# Side-chain changes in an antibody Fv modelled against UPF0102 protein SAMN05421880_10498

The binder covers a strand, the loop that follows it and a neighbouring helical face of UPF0102 protein SAMN05421880_10498, from Pseudomonadota. All structures and effects on binding are computed, and none has been tested experimentally.

Target sequence: MKGSDAEHLAAQFLQRQHLILIEKNYRCRFGEIDLIMRDDTVLVFVEVRMRSNNSFGGAAASITTTKQGKLIRAARHYLIQLNVVPACRFDVVLLTGTHNPEIRWIKNAFGE

Starting Fv: VH: QITLKESGPTLVKPTQTLTLTCTVSGFSLTDYQVHWIRQPPGKALEWLGVILSGGKKYYNAAFMSRLTITKDNSKNQVVLTMNNMDPVDTATYYCARDDEDTTNIAYWGQGTLVTVSS VL: DIQMTQSPSSLSASVGDRVTITCKASQDIIIDLAWYQQKPGKAPKLLIYDAKKRQTGVPDRFSGSGYGTDFTFTISSLQPEDIATYFCQQNYDTELTFGQGTKLEIK

In silico complex, binder last:
């Protein structure tokens, strides 16, 4: 399953959870953000992750300190363009499997 | 081994266009971004701009009217074009790459001195 | 843009001395500050990033500290090979800006 397919599935899943898609694949010199969503008044920065099976248990939300730092800096770059900075959070969507993947949504997976 | 090397003219007349080429090795331009930075003799470094791995560009606002950064991924080349050169643009020009993990600039070319004189 | 102001502009010290250089940002940059060493005729060398982290291969006599707008670079025991210009750089904004530099000489 390609990364763009995973992001599409994650976006569709989150939209079914009543989140509004703002932007896909935001990029700046600090990194990229897979999905930017809105949950009511809260701006949600989403990291989409894939794995072929669930063999290592509940470590799915574990992303490296380096990757977390890049996501936080990219989010900051996005936020400076806004007139009013909303409340925000970082979520992870984990897709497990290659055919009809299981989707795990982890709210507030890490923070600033 | 990661290397960057600047090449191009070392002497330019006022009003002419400067074209410098950064040839990179040891990494792919499809994976990493490249900056152009200059240093006038005896003065502070000035960041000129960056071209991202995907081709998006950011420029220093003070230079953006005269400045273009392009690249050719297959040739491992990043090109700086700067129009309407003036003697105040005399500087050593560097291309540089971010560190893999931190976006801090850890890999620098040796630099090329460009003199602008009438 | 974010202005970076260093002090002092030049400094003379003896081998073995503790050397301190400061850098002030015109706005809060949290910890997004780097320190470079530049010897005459050479490209800059990254020493410190994220205000306090040493780049690989940098001796532990070099250190950094600070948060927000006020940052300090320290050489704990000056060595003869440390003659150089040192400067800070903010990595907070898309546009990078550099301090004017501090020229370090040995008495």
């Amino acid at each position: 399953m390609k990364g763009s397919d995973a992001e599409h599935l994650a976006a569709q899943f989150l939209q079914r959870q009543h989140l509004i898609l703002i932007e896909k694949n935001y990029r700046c010199r600090f990194g990229e953000i897979d999905l930017i969503m809105r949950d009511d008044t809260v701006l949600v920065f989403v990291e989409v992750r894939m794995r072929s099976n669930n063999s290592f248990g509940g470590a799915a939300a574990s992303i490296t300190t380096t990757k977390q730092g890049k996501l936080i800096r990219a989010a900051r770059h996005y936020l400076i363009q806004l007139n009013v900075v909303p409340a925000c959070r970082f979520d992870v969507v984990l897709l497990t499997g290659t055919h009809n993947p299981e989707i795990r949504w982890i709210k507030n997976a890490f923070g600033e | 081994q990661i290397t960057l090397k600047e090449s191009g003219p070392t002497l330019v007349k006022p009003t002419q266009t400067l074209t410098l080429t950064c040839t990179v090795s040891g990494f792919s331009l499809t994976d990493y971004q490249v900056h152009w930075i200059r240093q006038p003799p005896g003065k502070a470094l000035e960041w000129l701009g960056v071209i991202l791995s995907g081709g998006k560009k950011y420029y220093n606002a003070a230079f953006m009217s005269r400045l273009t950064i392009t690249k050719d991924n297959s040739k491992n080349q990043v090109v700086l074009t700067m129009n309407n050169m003036d003697p105040v643009d005399t500087a050593t020009y560097y291309c540089a790459r971010d560190d893999e993990d931190t976006t801090n600039i850890a890999y620098w070319g040796q630099g090329t001195l460009v003199t602008v004189s009438s | 843009d974010i202005q970076m102001t260093q002090s002092p502009s030049s400094l003379s010290a003896s081998v073995g001395d503790r050397v301190t250089i400061t850098c002030k940002a015109s706005q809060d940059i949290i910890i997004d500050l780097a320190w470079y060493q530049q010897k005459p005729g050479k490209a800059p060398k990254l020493l410190i990033y994220d205000a306090k982290k040493r780049q690989t291969g940098v001796p532990d006599r070099f250190s950094g500290s600070g948060y927000g707008t006020d940052f300090t670079f320290t050489i704990s025991s000056l060595q003869p090979e440390d003659i150089a210009t040192y400067f800070c750089q903010q990595n907070y904004d898309t546009e990078l800006t550099f301090g004017q530099g501090t020229k370090l000489e040995i008495k």

Numbering is sequential along each chain. Binder residues are marked VH or VL, and unmarked residues belong to the target. Each variant is made from the current lead, initially the starting Fv, and replaces it only if predicted to bind better.

## VH T102D and VH T103V

In CDR-H3, VH Thr102 grazes Arg73, while VH Thr103 hydrogen-bonds to it and rests against Phe30. Changing them to aspartate and valine appears detrimental to predicted binding. The variant cannot be placed reliably on the target, so contacts do not show which change is responsible.

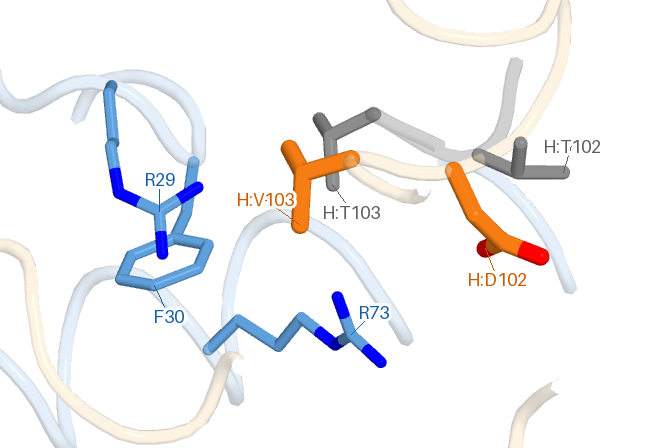
VH T102D and VH T103V near Arg29, Phe30 and Arg73, with old side chains gray, new ones orange and target residues blue. These views use one predicted model apiece and draw its polar contacts as dashes; the discussion ignores those that don't recur across predictions.

## VL I30L and VL N91S

VL Ile30 lightly touches Arg76, and VL Asn91 hydrogen-bonds to Arg29 and, through its backbone, to Arg73. Following their change to leucine and serine, the target is expected to be bound less well than by the current lead. No dependable complex emerges. Serine may be too short to reach Arg29, although this variant does not isolate it.

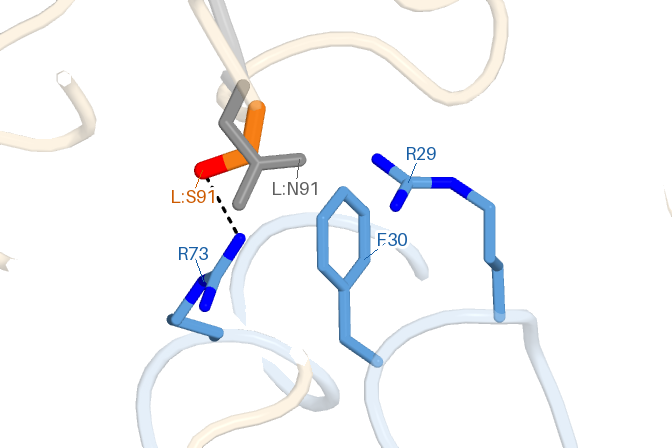
VL N91S with Arg29, Phe30 and Arg73.

## VL L96M

VL Leu96, which lies against Arg29 from CDR-L3, becomes methionine. In silico, this should raise affinity, and the variant becomes the current lead. Methionine only brushes Arg29, but VL Thr94 gains packing against that arginine. A flexible, unbranched side chain may let Arg29 settle more comfortably against the loop.

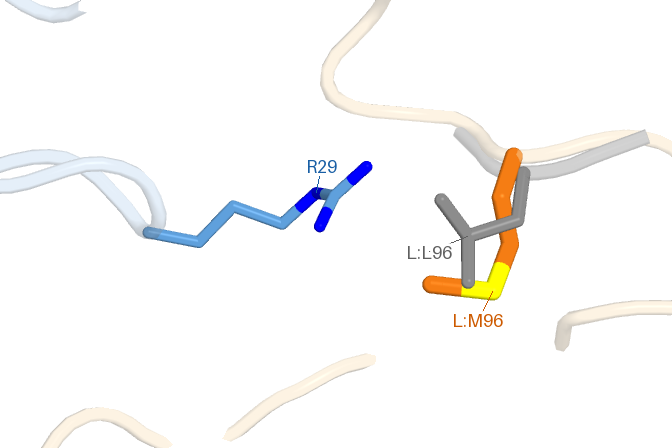
VL L96M beside Arg29.

## VL D93G

VL Asp93 hydrogen-bonds to Arg29 through its backbone. Changing it to glycine is predicted to leave the Fv a far weaker binder, with no well-defined placement. Glycine retains the bonding backbone atoms, so its flexibility may be the problem, loosening the loop that presents them.

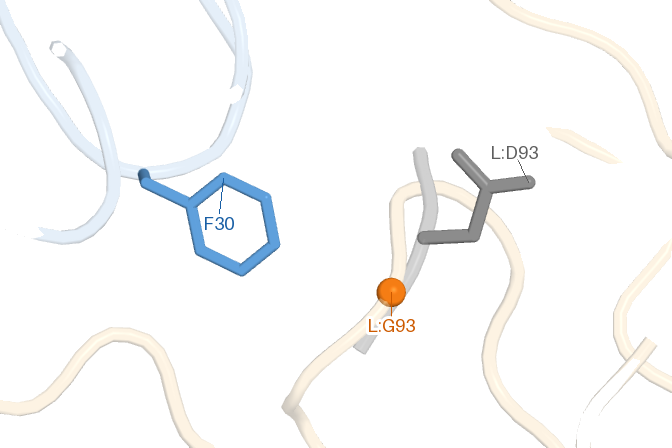
VL D93G near Phe30.

## VL N91E and VL T94W

Glutamate replaces VL Asn91, a hydrogen-bond partner of Arg29. Tryptophan replaces VL Thr94, which holds Arg29 by packing and a backbone hydrogen bond and also bonds to His77. Much weaker binding is computed for the pair, and the geometry of the complex is uncertain. The indole may crowd the site, or glutamate may disturb the polar network around Arg29.

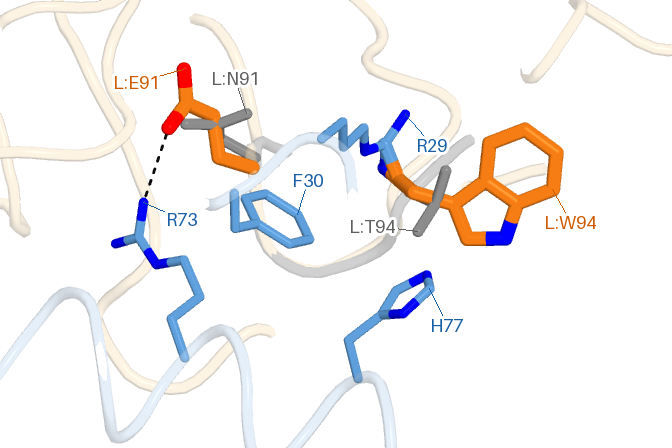
VL N91E and VL T94W with Arg29, Phe30, Arg73 and His77.

## VH T103V

VH Thr103, in contact with Phe30 and hydrogen-bonded to Arg73, now becomes valine on its own. The change appears inconsequential for predicted binding. Valine packs against Phe30 and Lys70, perhaps offsetting the loss of its hydroxyl and of hydrogen bonds from VH Tyr58 to Arg27 and VH Thr102 to Arg73. This points to VH T102D as the likelier liability in the earlier pair, though the lead has since changed.

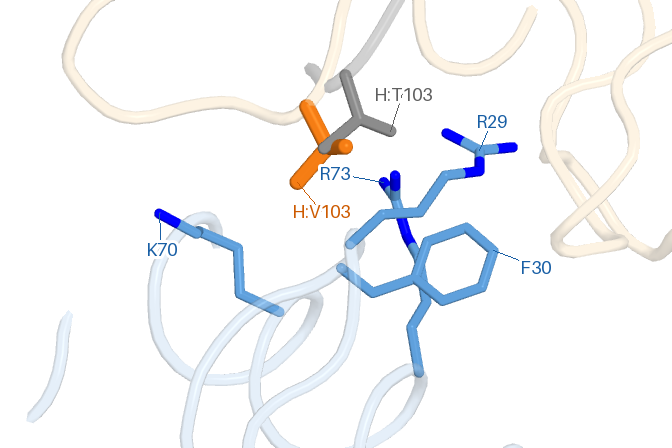
VH T103V with Arg29, Phe30, Lys70 and Arg73.

## VH D98L

VH Asp98 in CDR-H3 makes only marginal contact with Arg29. Following its change to leucine, the target is predicted to be bound far less well. No reliable complex results, and so slight a contact does not explain the loss. The carboxylate may support the loop's shape or help balance the arginine's charge.

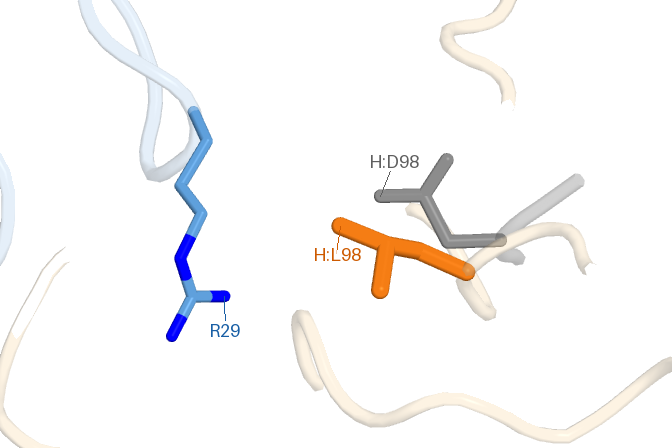
VH D98L near Arg29.

## VL D93E

VL Asp93, a backbone partner of Arg29, is lengthened to glutamate. In silico, this should not appreciably alter affinity. The backbone hydrogen bond persists, suggesting that either acidic residue supports the loop in a way glycine does not.

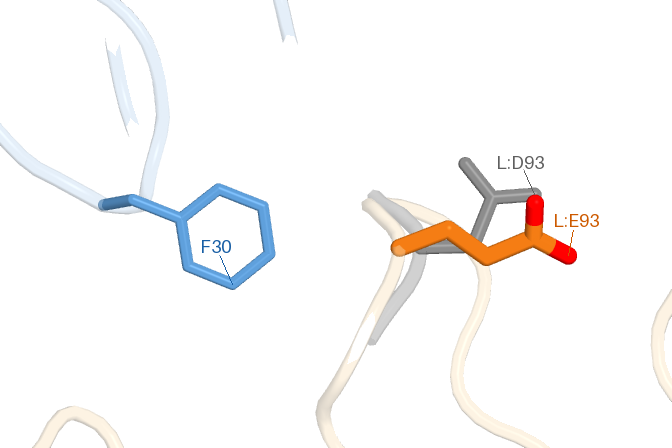
VL D93E near Phe30.

## VH Y58F and VH T103G

VH Tyr58 lies against Cys28 and His77 and hydrogen-bonds to the Arg27 backbone, while VH Thr103 contacts Phe30 and Arg73. Changing them to phenylalanine and glycine is predicted to leave an about equally good binder. Phenylalanine keeps the packing without the hydrogen bond, and glycine makes no lasting contact. VH Asp101 also releases Thr66, and VH Thr102 loses its bond to Arg73. Neither the tyrosine hydroxyl nor the VH Thr103 side chain seems essential.

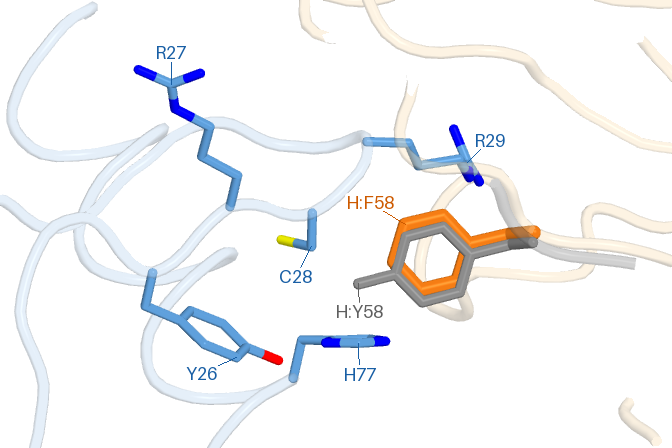
VH Y58F with Tyr26, Arg27, Cys28, Arg29 and His77.

## VL M96W

VL Met96, at the edge of contact with Arg29, becomes tryptophan. Computed binding is much weaker, and the Fv finds no convincing position on the target. The large, rigid ring probably takes up room that Arg29 needs.

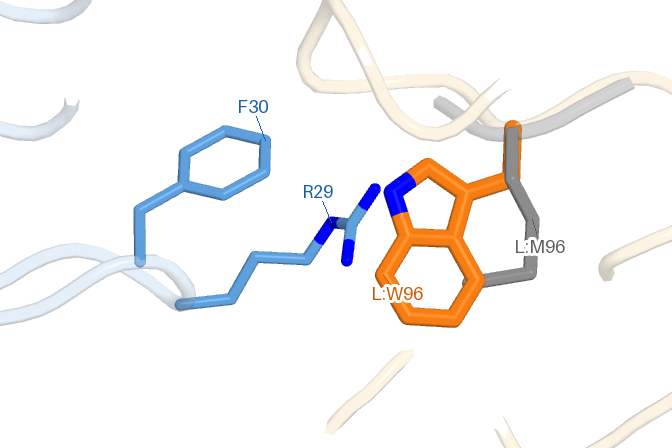
VL M96W laid onto the earlier design's pose, with Arg29 and Phe30.

## VH G54D and VL E95S

Neither VH Gly54 in CDR-H2 nor VL Glu95 in CDR-L3 touches the target consistently. Changing them to aspartate and serine appears beneficial to predicted binding, and both changes enter the current lead. VH Asp54 packs against Arg27 and forms a salt bridge with it, and VH Ser53 adds a hydrogen bond there, although VH Thr102 loses its bond to Arg73. VL Ser95 makes no persistent contact. Charge pairing with Arg27 is the likelier explanation, but the changes are not separated.

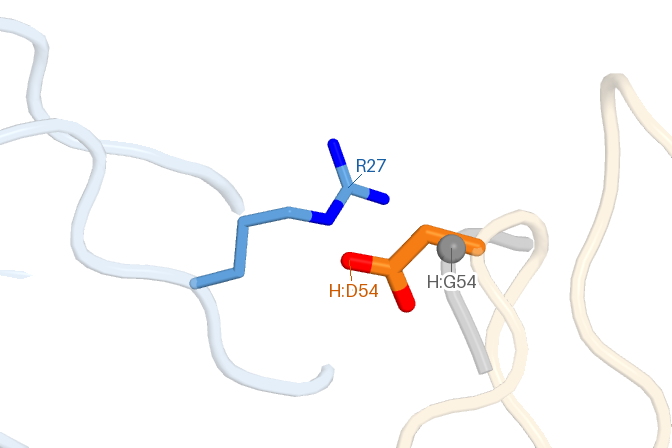
VH G54D beside Arg27.

## VL I30L

VL Ile30, which skims Arg76, becomes leucine alone. Following this change, the target is expected to be bound about as well as by the current lead. Leucine is just as peripheral, which suggests that VL N91S accounts for the earlier loss when the two are combined.

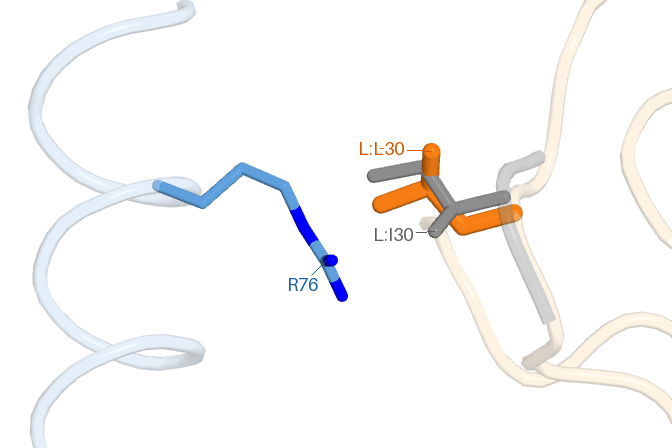
VL I30L near Arg76.

## VH Y58E and VL D32E

VH Tyr58 contacts Arg27, Cys28 and His77, and VL Asp32 in CDR-L1 forms a salt bridge with Arg76. Both become glutamate. In silico, the pair should raise affinity greatly, and this variant becomes the current lead.

VH Glu58 packs against Cys28 and Arg29 and hydrogen-bonds to His77 and the Arg29 backbone. VL Glu32 lies along Arg73 and bridges both Arg73 and Arg76, plausibly because of its extra methylene. VH Glu100 gains a salt bridge with Lys70, VL Thr94 trades its His77 hydrogen bond for packing, and VH Thr103 loses its bond to Arg73. Both glutamates seem suited to this basic surface, and neither can be credited alone.

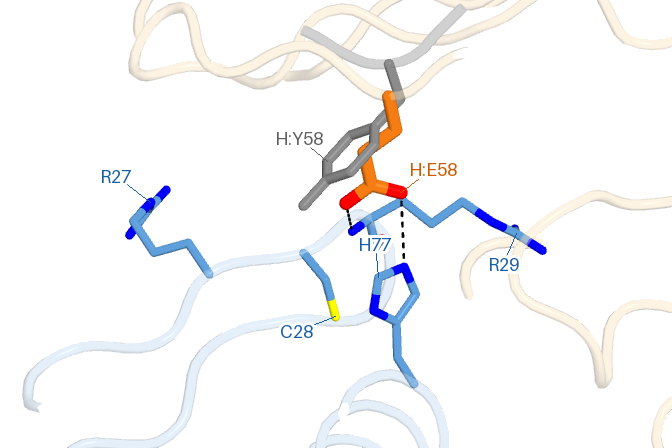
VH Y58E with Arg27, Cys28, Arg29 and His77.

## VL D93V and VL S95E

VL Asp93, bonded to Arg29 through its backbone, becomes valine, and VL Ser95, now just touching Arg29, reverts to glutamate. The pair is predicted to leave the Fv a weaker binder. Valine keeps the backbone bond, and glutamate has no stable contact. VH Thr103 and VL Thr94 regain their hydrogen bonds, but the Lys70 salt bridge is lost, as is packing of VH Glu58 against Arg29 and VH Asp101 against Thr66. Either change might shift how the Fv sits.

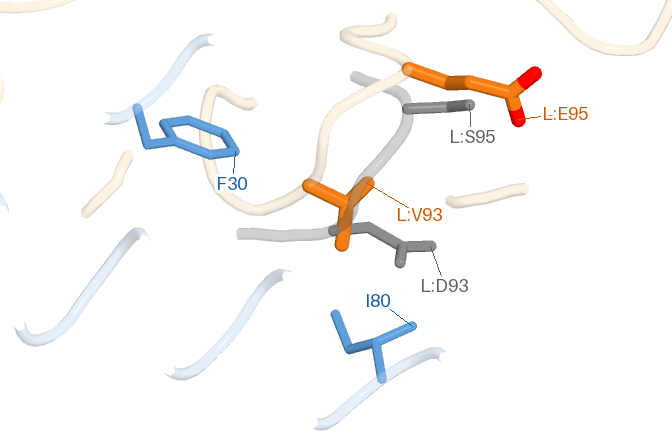
VL D93V and VL S95E with Phe30 and Ile80.

## VL I31K

VL Ile31, which has no regular target contact, becomes lysine. Computed binding is essentially unaltered. The new positive charge lies close to Arg73, and VH Glu58 loses its packing against Arg29. Solvent or nearby acidic residues may soften the repulsion.

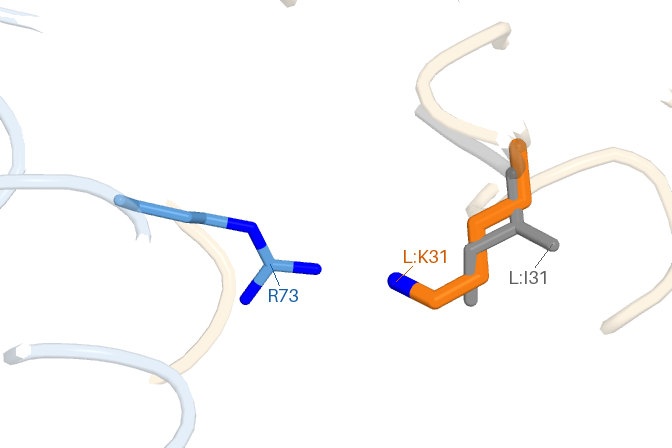
VL I31K near Arg73.

## VH D54S and VL M96Y

VH Asp54 pairs with Arg27, and VL Met96 grazes Arg29. Changing them to serine and tyrosine appears strongly detrimental to predicted binding. Serine scarcely reaches Arg27. Tyrosine hydrogen-bonds to Arg29 and packs against it and Phe30, while Arg29 gains contact with VH Trp47 and a salt bridge with VH Glu58. However, VH Glu58 loses its bond to His77, VH Glu100 its bridge to Lys70 and VH Asp101 its contact with Thr66. The missing Arg27 salt bridge, displacement by the ring, or both may outweigh the gains.

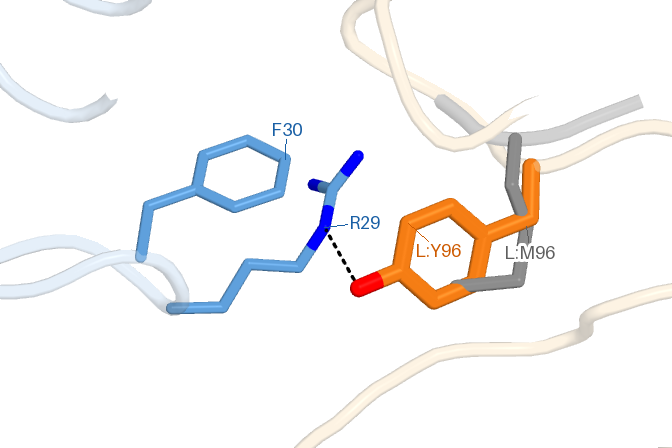
VL M96Y with Arg29 and Phe30.

## VL N91Y and VL Y92D

VL Asn91 hydrogen-bonds to Arg29, and VL Tyr92 rests against Arg76 and Ile80. Following their change to tyrosine and aspartate, the target is expected to be bound far less well. No trustworthy arrangement is found. A ring at VL position 91 may crowd Arg29, and aspartate probably cannot replace the aromatic packing despite its complementary charge.

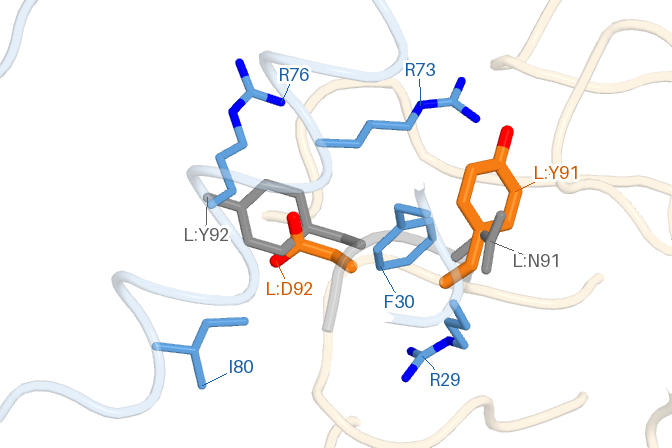
VL N91Y and VL Y92D with Arg29, Phe30, Arg73, Arg76 and Ile80.

## VH G54D and Y58E with VL D32E, E95S and L96M

The best design carries these five changes. It is predicted to bind far better than the starting Fv, and its interface is modelled with confidence.

Final Fv: VH: QITLKESGPTLVKPTQTLTLTCTVSGFSLTDYQVHWIRQPPGKALEWLGVILSDGKKEYNAAFMSRLTITKDNSKNQVVLTMNNMDPVDTATYYCARDDEDTTNIAYWGQGTLVTVSS VL: DIQMTQSPSSLSASVGDRVTITCKASQDIIIELAWYQQKPGKAPKLLIYDAKKRQTGVPDRFSGSGYGTDFTFTISSLQPEDIATYFCQQNYDTSMTFGQGTKLEIK

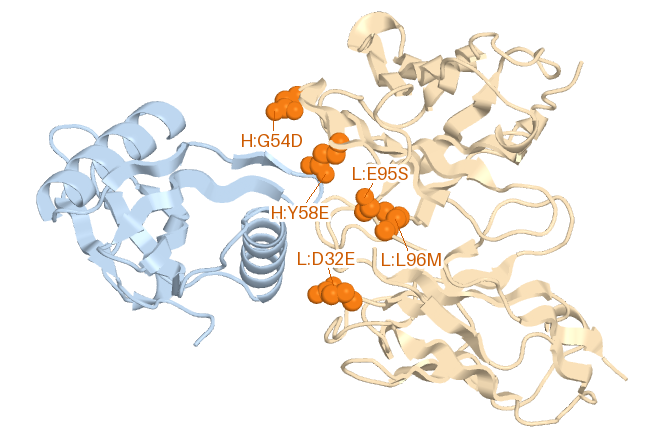
The whole final complex, with the target pale blue, the binder pale orange and side chains that differ from the start as orange spheres.

The predictions favor a binder that surrounds Arg29 without crowding it. VH Gln33, VH Val50 and VH Leu52 supply packing, while VL Asn91 and the backbones of VL Asp93 and VL Thr94 supply hydrogen bonds. Flexible methionine is preferred at VL position 96, and either acidic residue serves at VL position 93.

Around this centre, they favor carboxylates within reach of specific partners: VH Asp54 at Arg27, VH Glu58 at His77 and the Arg29 backbone, VH Glu100 at Lys70, VL Asp50 at Arg73, and VL Glu32 at Arg73 and Arg76. VL Tyr92 provides an aromatic face for Arg76 and Ile80. VL positions 30 and 31 and VH position 103 are more tolerant.

Negative charge alone is not enough, since variants with new acids at VH position 102 or VL positions 91 or 92 fare worse, each alongside a second change. The predictions also argue against aromatic rings at VL position 96, glycine at VL position 93, leucine in place of VH Asp98 and, less certainly, replacing VL Asn91.